# Reading a nanobody's interface with a DUF4440 protein

The target is a DUF4440 domain-containing protein from the bacterial family Geodermatophilaceae. The site of interest spans a helix, neighbouring strands and several loops, and the binder is a 115-residue nanobody (VHH).

Target sequence: MARSDIDALNQTFEQGLEKGDADMVASVYAPDARLFPPGSDVVEGSAIRDFWQGAIDSGMGGGLETESLEEHGDIAVEQGRYVLRAAGDVVERGKYVVVHRQQPDGTWRFGLDIWNSSDPSASPA

Starting binder sequence: QLQLVESGGGLVQAGGSMRLSCAASRNTIKYVVGWHRQAPGKQRELVAKIVRDVTNYADSVKGRFTISRDNTKNTVYLQMNSLKVEDTAVYYCAATNYENYIEYWGQGTQVTVSS

Here is the predicted structure of the unmutated complex.
């Protein structure tokens, strides 16, 4: 039920990064969405597009793979894994949790988006 | 938080070589590190970047410039060979954390290529 819609959202996210289209990436997020990136404060509002533009400007792409999805009415909790790529080469692997919110029009959007690296920590700075 | 200090610039004759260094205050393993340049009256342009072992170059410098890193010294290098007068610019080191896209810049080093 929500799974095919969420698969389509994840594909849109991936395609946006690959095409260098920050508006496409941002379109998967609800208007009140929040990102919880490693090493920064919460990102929300128009800053979400700017965040992913930073990824695009850095030449970063990647892929998402859903591992589990639990649907609870108008929210769905997705846990997955990601790879981060530079010029096709994997530079980082990690995991994420996205809480999806069903919108008034029945479509699904990313609501809360938290992720971090699964790679062993580098030496401290 | 991350400090970057460029060095190695100066005056060089066309056809010559020069190596720039970008010393970071800590390791840059989770950073995209790049060299940018700005010639007088021109927009700043990316010259080369490196993340982990993956490198990328502007078309104007391919085959002449090489970016590399020494993680034991927290330093990224730009080797510039077959220099041309149009390579004259201020060269800046920049590093972007690829987990949160916070960006840091050095103050720049002048490279002047004389004919």
């Amino acid at each position: 039920m929500a799974r095919s819609d969420i698969d389509a959202l994840n594909q849109t996210f991936e395609q946006g990064l690959e095409k260098g289209d920050a508006d496409m990436v941002a379109s998967v997020y609800a208007p009140d969405a929040r990102l919880f990136p490693p090493g920064s404060d919460v990102v929300e509002g128009s800053a979400i597009r700017d965040f992913w533009q930073g990824a695009i400007d850095s030449g970063m792409g990647g892929g998402l793979e859903t591992e589990s999805l639990e649907e609870h009415g108008d929210i769905a909790v997705e846990q997955g894994r990601y790879v981060l790529r530079a010029a096709g080469d994997v530079v980082e692997r990690g995991k994420y949790v996205v809480v999806h919110r069903q919108q008034p029009d029945g479509t699904w959007r990313f609501g809360l988006d938290i992720w971090n690296s699964s790679d062993p920590s580098a030496s401290p700075a | 938080q991350l400090q970057l200090v460029e060095s190695g610039g100066g005056l060089v004759q066309a056809g010559g070589s020069m190596r720039l260094s970008c010393a970071a205050s800590r390791n840059t393993i989770k950073y995209v590190v790049g060299w940018h340049r700005q010639a007088p009256g021109k927009q700043r342009e990316l010259v080369a970047k490196i993340v982990r072992d993956v490198t990328n170059y502007a078309d104007s410098v391919k085959g002449r410039f090489t970016i590399s890193r020494d993680n034991t010294k927290n330093t990224v290098y730009l080797q510039m060979n077959s220099l041309k007068v149009e390579d004259t610019a201020v060269y800046y080191c920049a590093a972007t954390n690829y987990e949160n896209y916070i960006e840091y810049w050095g103050q720049g080093t002048q490279v002047t290529v004389s004919s």

All structures and binding effects here come from a computer model's assessment of the interface, not from measurement. Each variant is built on the best design so far, the incumbent, and compared with it. Numbering runs sequentially along each chain, not by an antibody scheme.

## CDR2 and the target's strands

Would p.Val51Tyr be a gain or a loss for binding?

Prediction: A large loss. The binder's Val51 only grazes target Ala86 and Val91, and with tyrosine the model finds no reliable placement for the binder. There may be too little room for a ring.

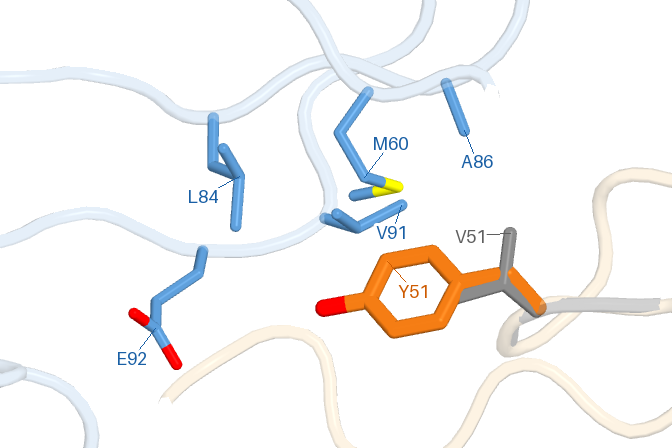
The p.Val51Tyr variant laid onto the incumbent's pose, with the old side chain gray, the new one orange, and target Met60, Leu84, Ala86, Val91 and Glu92 blue. These views use one predicted model apiece and draw its polar contacts as dashes; the text counts only contacts that most of the models share.

Does p.Asn56Gln affect how the binder holds the target?

Prediction: It seems to, as binding improves. The binder's Asn56 has no steady partner, whereas glutamine, one methylene longer, reaches target Ala87. Target Glu92 also gains a salt bridge from binder Arg52 and a hydrogen bond from binder Tyr98. This variant becomes the incumbent.

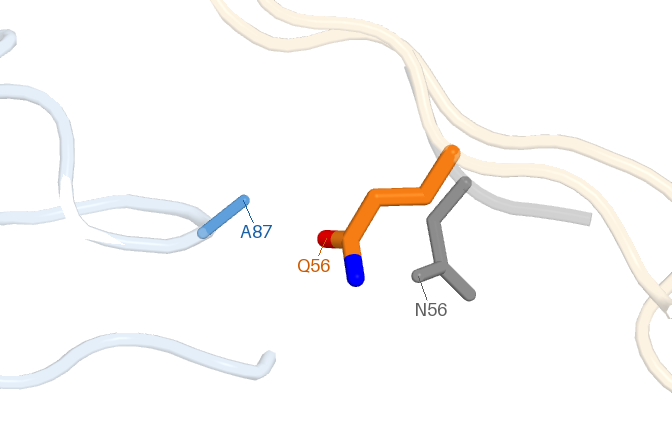
The p.Asn56Gln replacement beside target Ala87.

Does p.Lys49Tyr outperform the incumbent?

Prediction: No, they are on par, so Lys49 stays. The lysine's hydrogen bond to the backbone of target Ser58 gives way to glancing contacts with target Gly59 and Ala87. New packing elsewhere, against target Ala122 and Ser40, may compensate, or the bond may matter little.

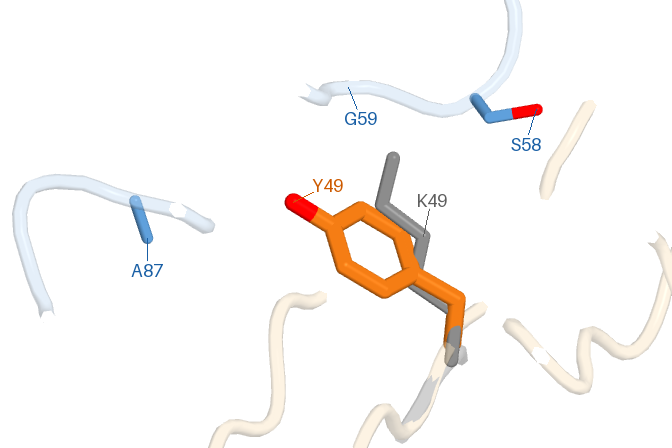
The p.Lys49Tyr replacement with target Ser58, Gly59 and Ala87.

If p.Arg52Ile were built, would it beat the incumbent?

Prediction: Probably not; it would fall short. Isoleucine still rests against target Val91 but cannot replace arginine's salt bridges to target Glu92 and Asp119. Binder Tyr98 also loses its hydrogen bond. This acidic patch appears to favor a positive partner.

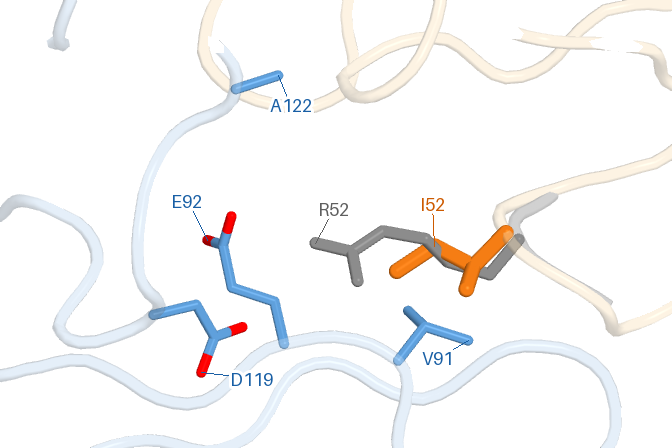
The p.Arg52Ile replacement with target Val91, Glu92, Asp119 and Ala122.

## CDR3 and CDR2 across the site

How does p.Tyr98His alter recognition of the target?

Prediction: Recognition worsens. Histidine keeps tyrosine's packing against target Leu84 and Glu92 but loses target Met60 and the hydrogen bond to Glu92. Binder Lys30's salt bridge to that glutamate also goes. A smaller, more polar ring may suit these partly greasy surroundings poorly.

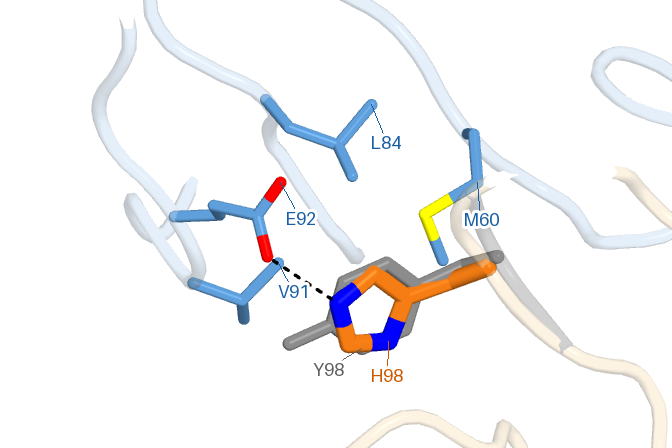
The p.Tyr98His replacement with target Met60, Leu84, Val91 and Glu92.

Is p.Thr96Asn a gain or a loss?

Prediction: A loss. The binder's Thr96 just brushes target Ser58, while asparagine hydrogen-bonds to it, and binder Asn100 picks up packing against target Ser40. These added contacts do not explain the decline.

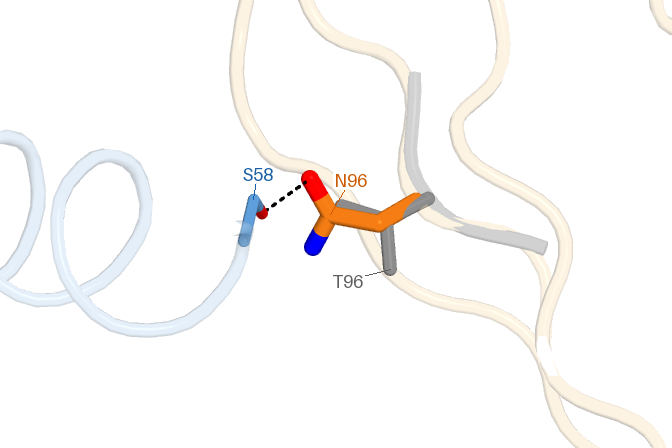
The p.Thr96Asn replacement beside target Ser58.

Does p.Val54Phe make a difference to binding?

Prediction: It seems to, as binding weakens sharply. Packing shifts from target Ala86 and Asp89 to Asp89 and Val91. Binder Lys30 and Arg52 lose their salt bridges to target Glu92, and binder Lys49 loses its hydrogen bond, suggesting that the bulky ring nudges the whole binder out of place.

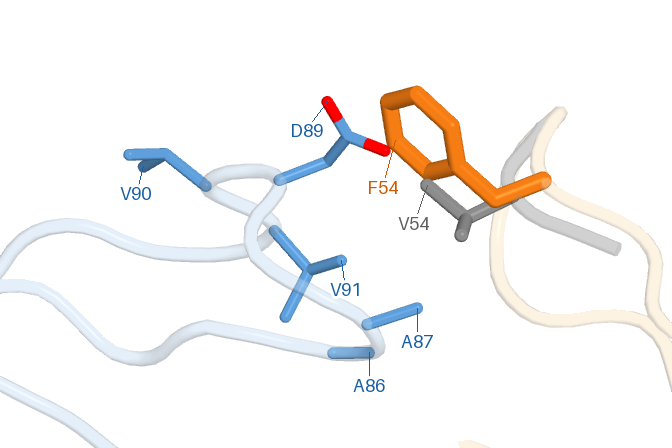
The p.Val54Phe replacement with target Ala86, Ala87, Asp89, Val90 and Val91.

Is it fair to say that p.Glu99Ile outperforms the incumbent?

Prediction: No, it underperforms badly. The binder's Glu99 lies against target Pro38, close to the like charge of target Glu92. Isoleucine removes that apparent repulsion, yet no convincing complex emerges. The contacts leave the reason unclear.

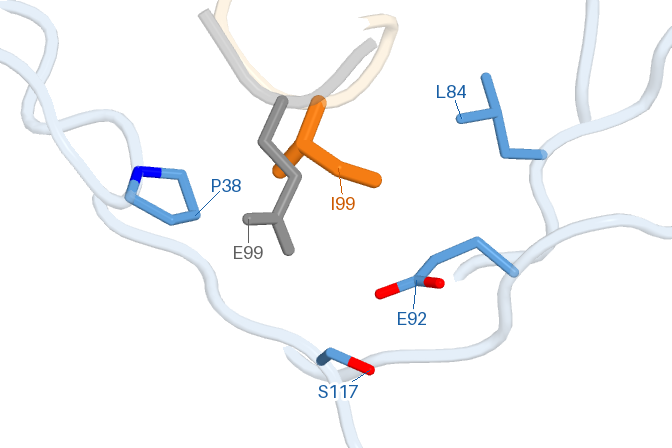
The p.Glu99Ile replacement with target Pro38, Leu84, Glu92 and Ser117.

Supposing p.Tyr98Ile were made, would it beat the incumbent?

Prediction: Most likely, yes. Isoleucine packs against target Glu92 alone, giving up tyrosine's hydrogen bond and its contacts with target Met60 and Leu84. Meanwhile, binder Val51 settles against target Val91. A compact, nonpolar side chain may fit better here despite touching less. Ile98 is carried forward.

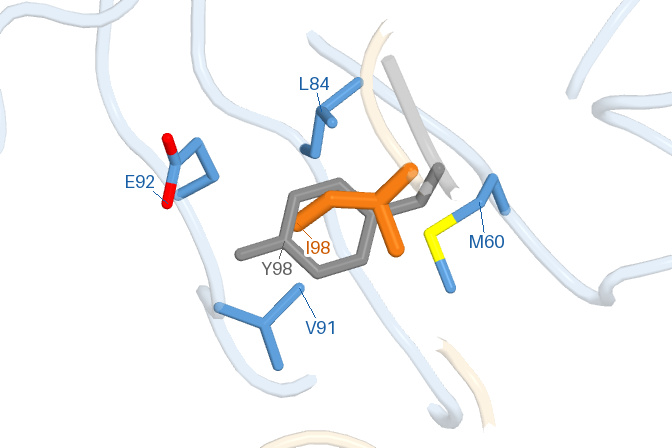
The p.Tyr98Ile replacement with target Met60, Leu84, Val91 and Glu92.

## The helix face and the acidic patch

How do p.Glu99Arg and p.Tyr101Phe together alter recognition?

Prediction: Recognition worsens. Arginine trades contact with target Pro38 for a salt bridge to target Glu92 and a hydrogen bond to target Ser117, while binder Lys30 loses its own bond to that serine. Phenylalanine keeps tyrosine's packing except against target Ser58. The two positive side chains may compete, but neither replacement can be blamed alone.

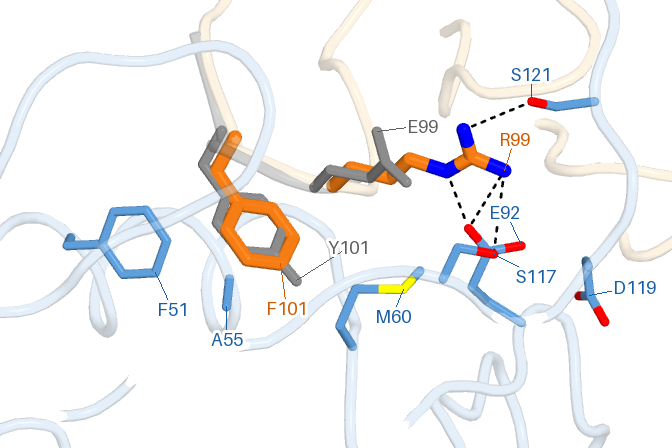
The p.Glu99Arg and p.Tyr101Phe replacements with target Phe51, Ala55, Met60, Glu92 and Ser117.

Would pairing p.Arg52Lys with p.Tyr101Trp be a gain or a loss?

Prediction: A gain. Lysine preserves arginine's packing and backbone hydrogen bond at target Val91, and its salt bridge to target Glu92. Tryptophan covers target Phe51, Gly54, Ala55, Ser58 and Met60, as tyrosine does, and adds Leu84. Binder Lys30 gains a hydrogen bond to the backbone of target Asp119, and binder Val51 meets target Met60. The broader ring plausibly helps, but the credit belongs to the pair, and both join the incumbent.

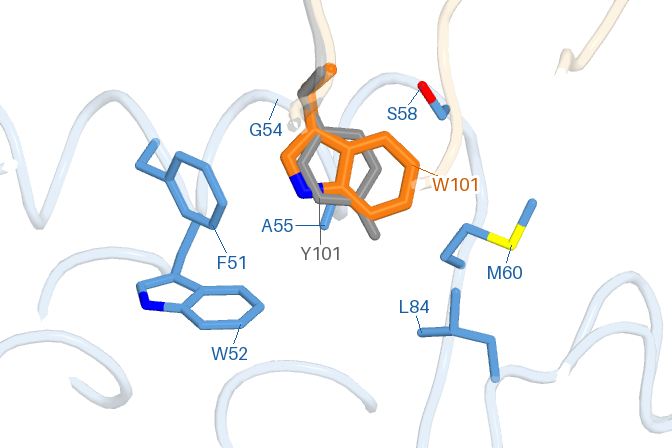
The p.Tyr101Trp replacement with target Phe51, Gly54, Ala55, Ser58, Met60 and Leu84.

Does combining p.Lys30Gln and p.Asn100Thr affect binding?

Prediction: It seems to, as binding weakens greatly. In the incumbent, CDR1's Lys30 forms a salt bridge with target Glu92 and hydrogen bonds with target Ser117 and Asp119, while binder Asn100 bonds to the backbone of target Pro38 and Gly39. The variant has no dependable pose, and either replacement could be responsible.

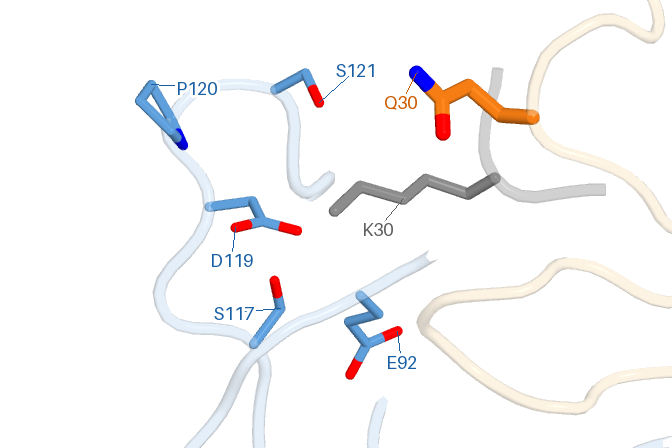
The p.Lys30Gln replacement with target Glu92, Ser117, Asp119, Pro120 and Ser121.

## Around target Ser58

Does p.Thr96Val outperform the incumbent?

Prediction: No, performance is level, and Thr96 stays. Threonine and valine have nearly the same shape, and both merely skim target Ser58, so the hydroxyl seems dispensable.

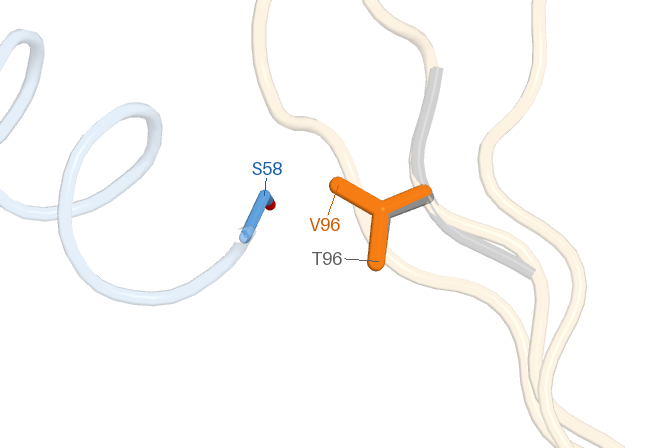
The p.Thr96Val replacement beside target Ser58.

Would a binder built with p.Lys49Ser beat the incumbent?

Prediction: Probably not; they would be even. Serine loses the hydrogen bond to target Ser58's backbone and makes no lasting contact. Since tyrosine is also tolerated here, that bond likely contributes little. The incumbent keeps Lys49.

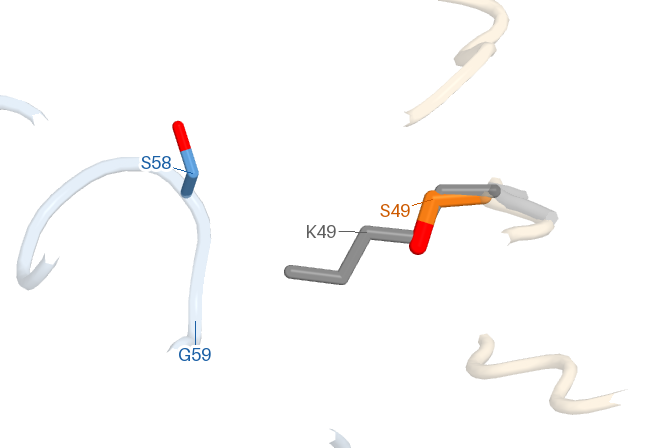
The p.Lys49Ser replacement with target Ser58 and Gly59.

## Across the three CDRs

How does p.Lys30Phe change recognition of the target?

Prediction: Recognition worsens greatly. Phenylalanine can supply neither lysine's salt bridge to target Glu92 nor its hydrogen bonds, and the model cannot place the binder with confidence. This lone replacement suggests that the polar network matters.

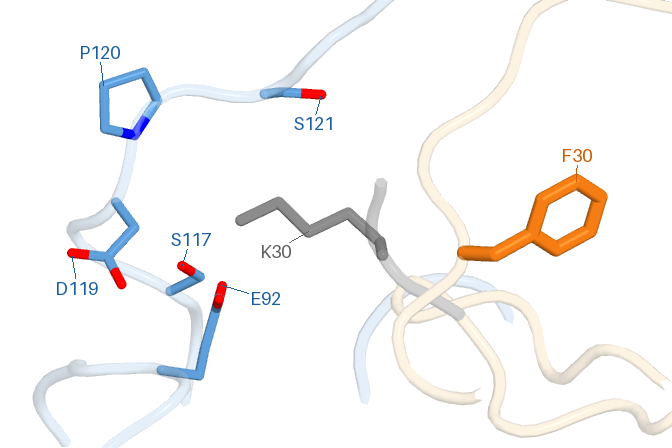
The p.Lys30Phe variant laid onto the incumbent's pose, with target Glu92, Ser117, Asp119 and Ser121.

Would p.Thr96Leu bring a gain or a loss?

Prediction: A large loss. Threonine sits lightly against target Ser58, and leucine leaves the binder without a settled pose. With valine tolerated and asparagine unfavorable, the position seems to need a small, beta-branched residue, perhaps to support CDR3's shape.

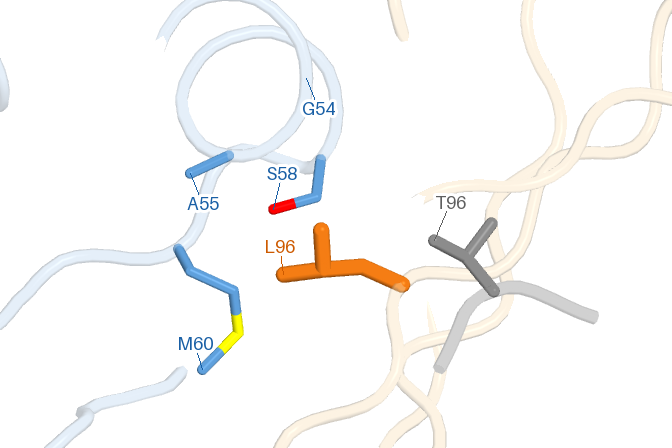
The p.Thr96Leu replacement with target Gly54, Ala55, Ser58 and Met60.

Do p.Val54Thr and p.Ile98Glu together affect binding?

Prediction: They seem to, as binding is far weaker. Binder Val54 nestles against target Ala86, Asp89 and Val91, and binder Ile98 against target Glu92. Making both polar yields no trustworthy complex. Repulsion between the glutamates is plausible, though the two effects cannot be separated.

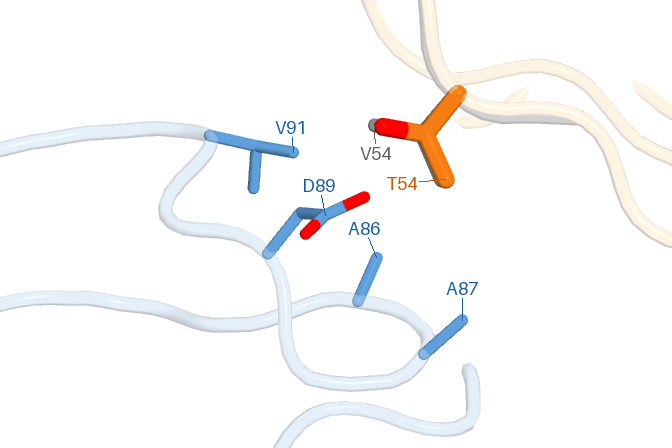
The p.Val54Thr replacement laid onto the incumbent's pose, with target Ala86, Ala87, Asp89 and Val91.

Is it fair to say that p.Asn100Arg outperforms the incumbent?

Prediction: No, it falls far behind. Asparagine's short amide hydrogen-bonds to the backbone of target Pro38 and Gly39. Arginine gives no clear binding arrangement, perhaps because it is too long to sit against that loop.

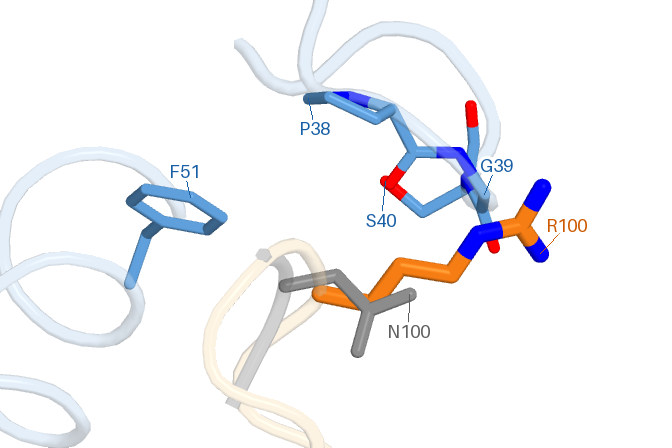
The p.Asn100Arg variant laid onto the incumbent's pose, with target Pro38, Gly39, Ser40 and Phe51.

## The whole interface

The best design of the series carries p.Arg52Lys, p.Asn56Gln, p.Tyr98Ile and p.Tyr101Trp. It is predicted to bind far better than the start, with a confidently modelled interface.

Final binder sequence: QLQLVESGGGLVQAGGSMRLSCAASRNTIKYVVGWHRQAPGKQRELVAKIVKDVTQYADSVKGRFTISRDNTKNTVYLQMNSLKVEDTAVYYCAATNIENWIEYWGQGTQVTVSS

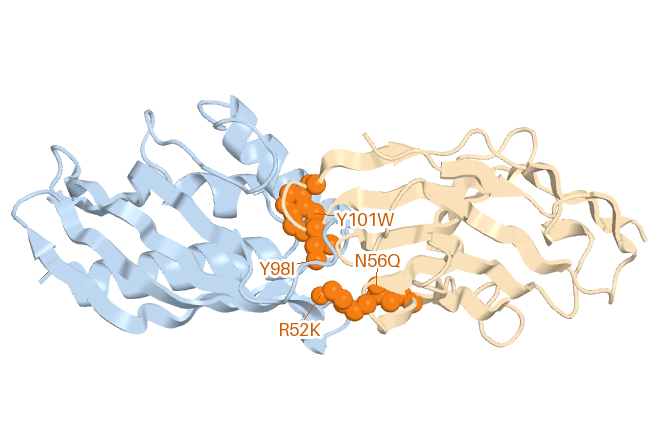
The final complex, with the target pale blue, the binder pale orange and the side chains that differ from the start as orange spheres.

The predictions favor a binder that meets the target's acidic patch around Glu92 with positive charges at binder positions 30 and 52, and covers the helix face with a broad aromatic at 101, where tryptophan does best in company with Lys52. They also favor the binder's Asn100 against the backbone of target Pro38 and Gly39, its Gln56 reaching target Ala87, and compact nonpolar side chains at binder positions 51, 54 and 98.

Elsewhere on the binder, position 96 is best kept small and beta-branched, Glu99 is worth retaining despite its like-charged neighbour, and position 49 tolerates change. The predictions argue against aromatic rings at 30, 51 or 54, longer side chains at 96 or 100, histidine at 98, and removing the charge at 52.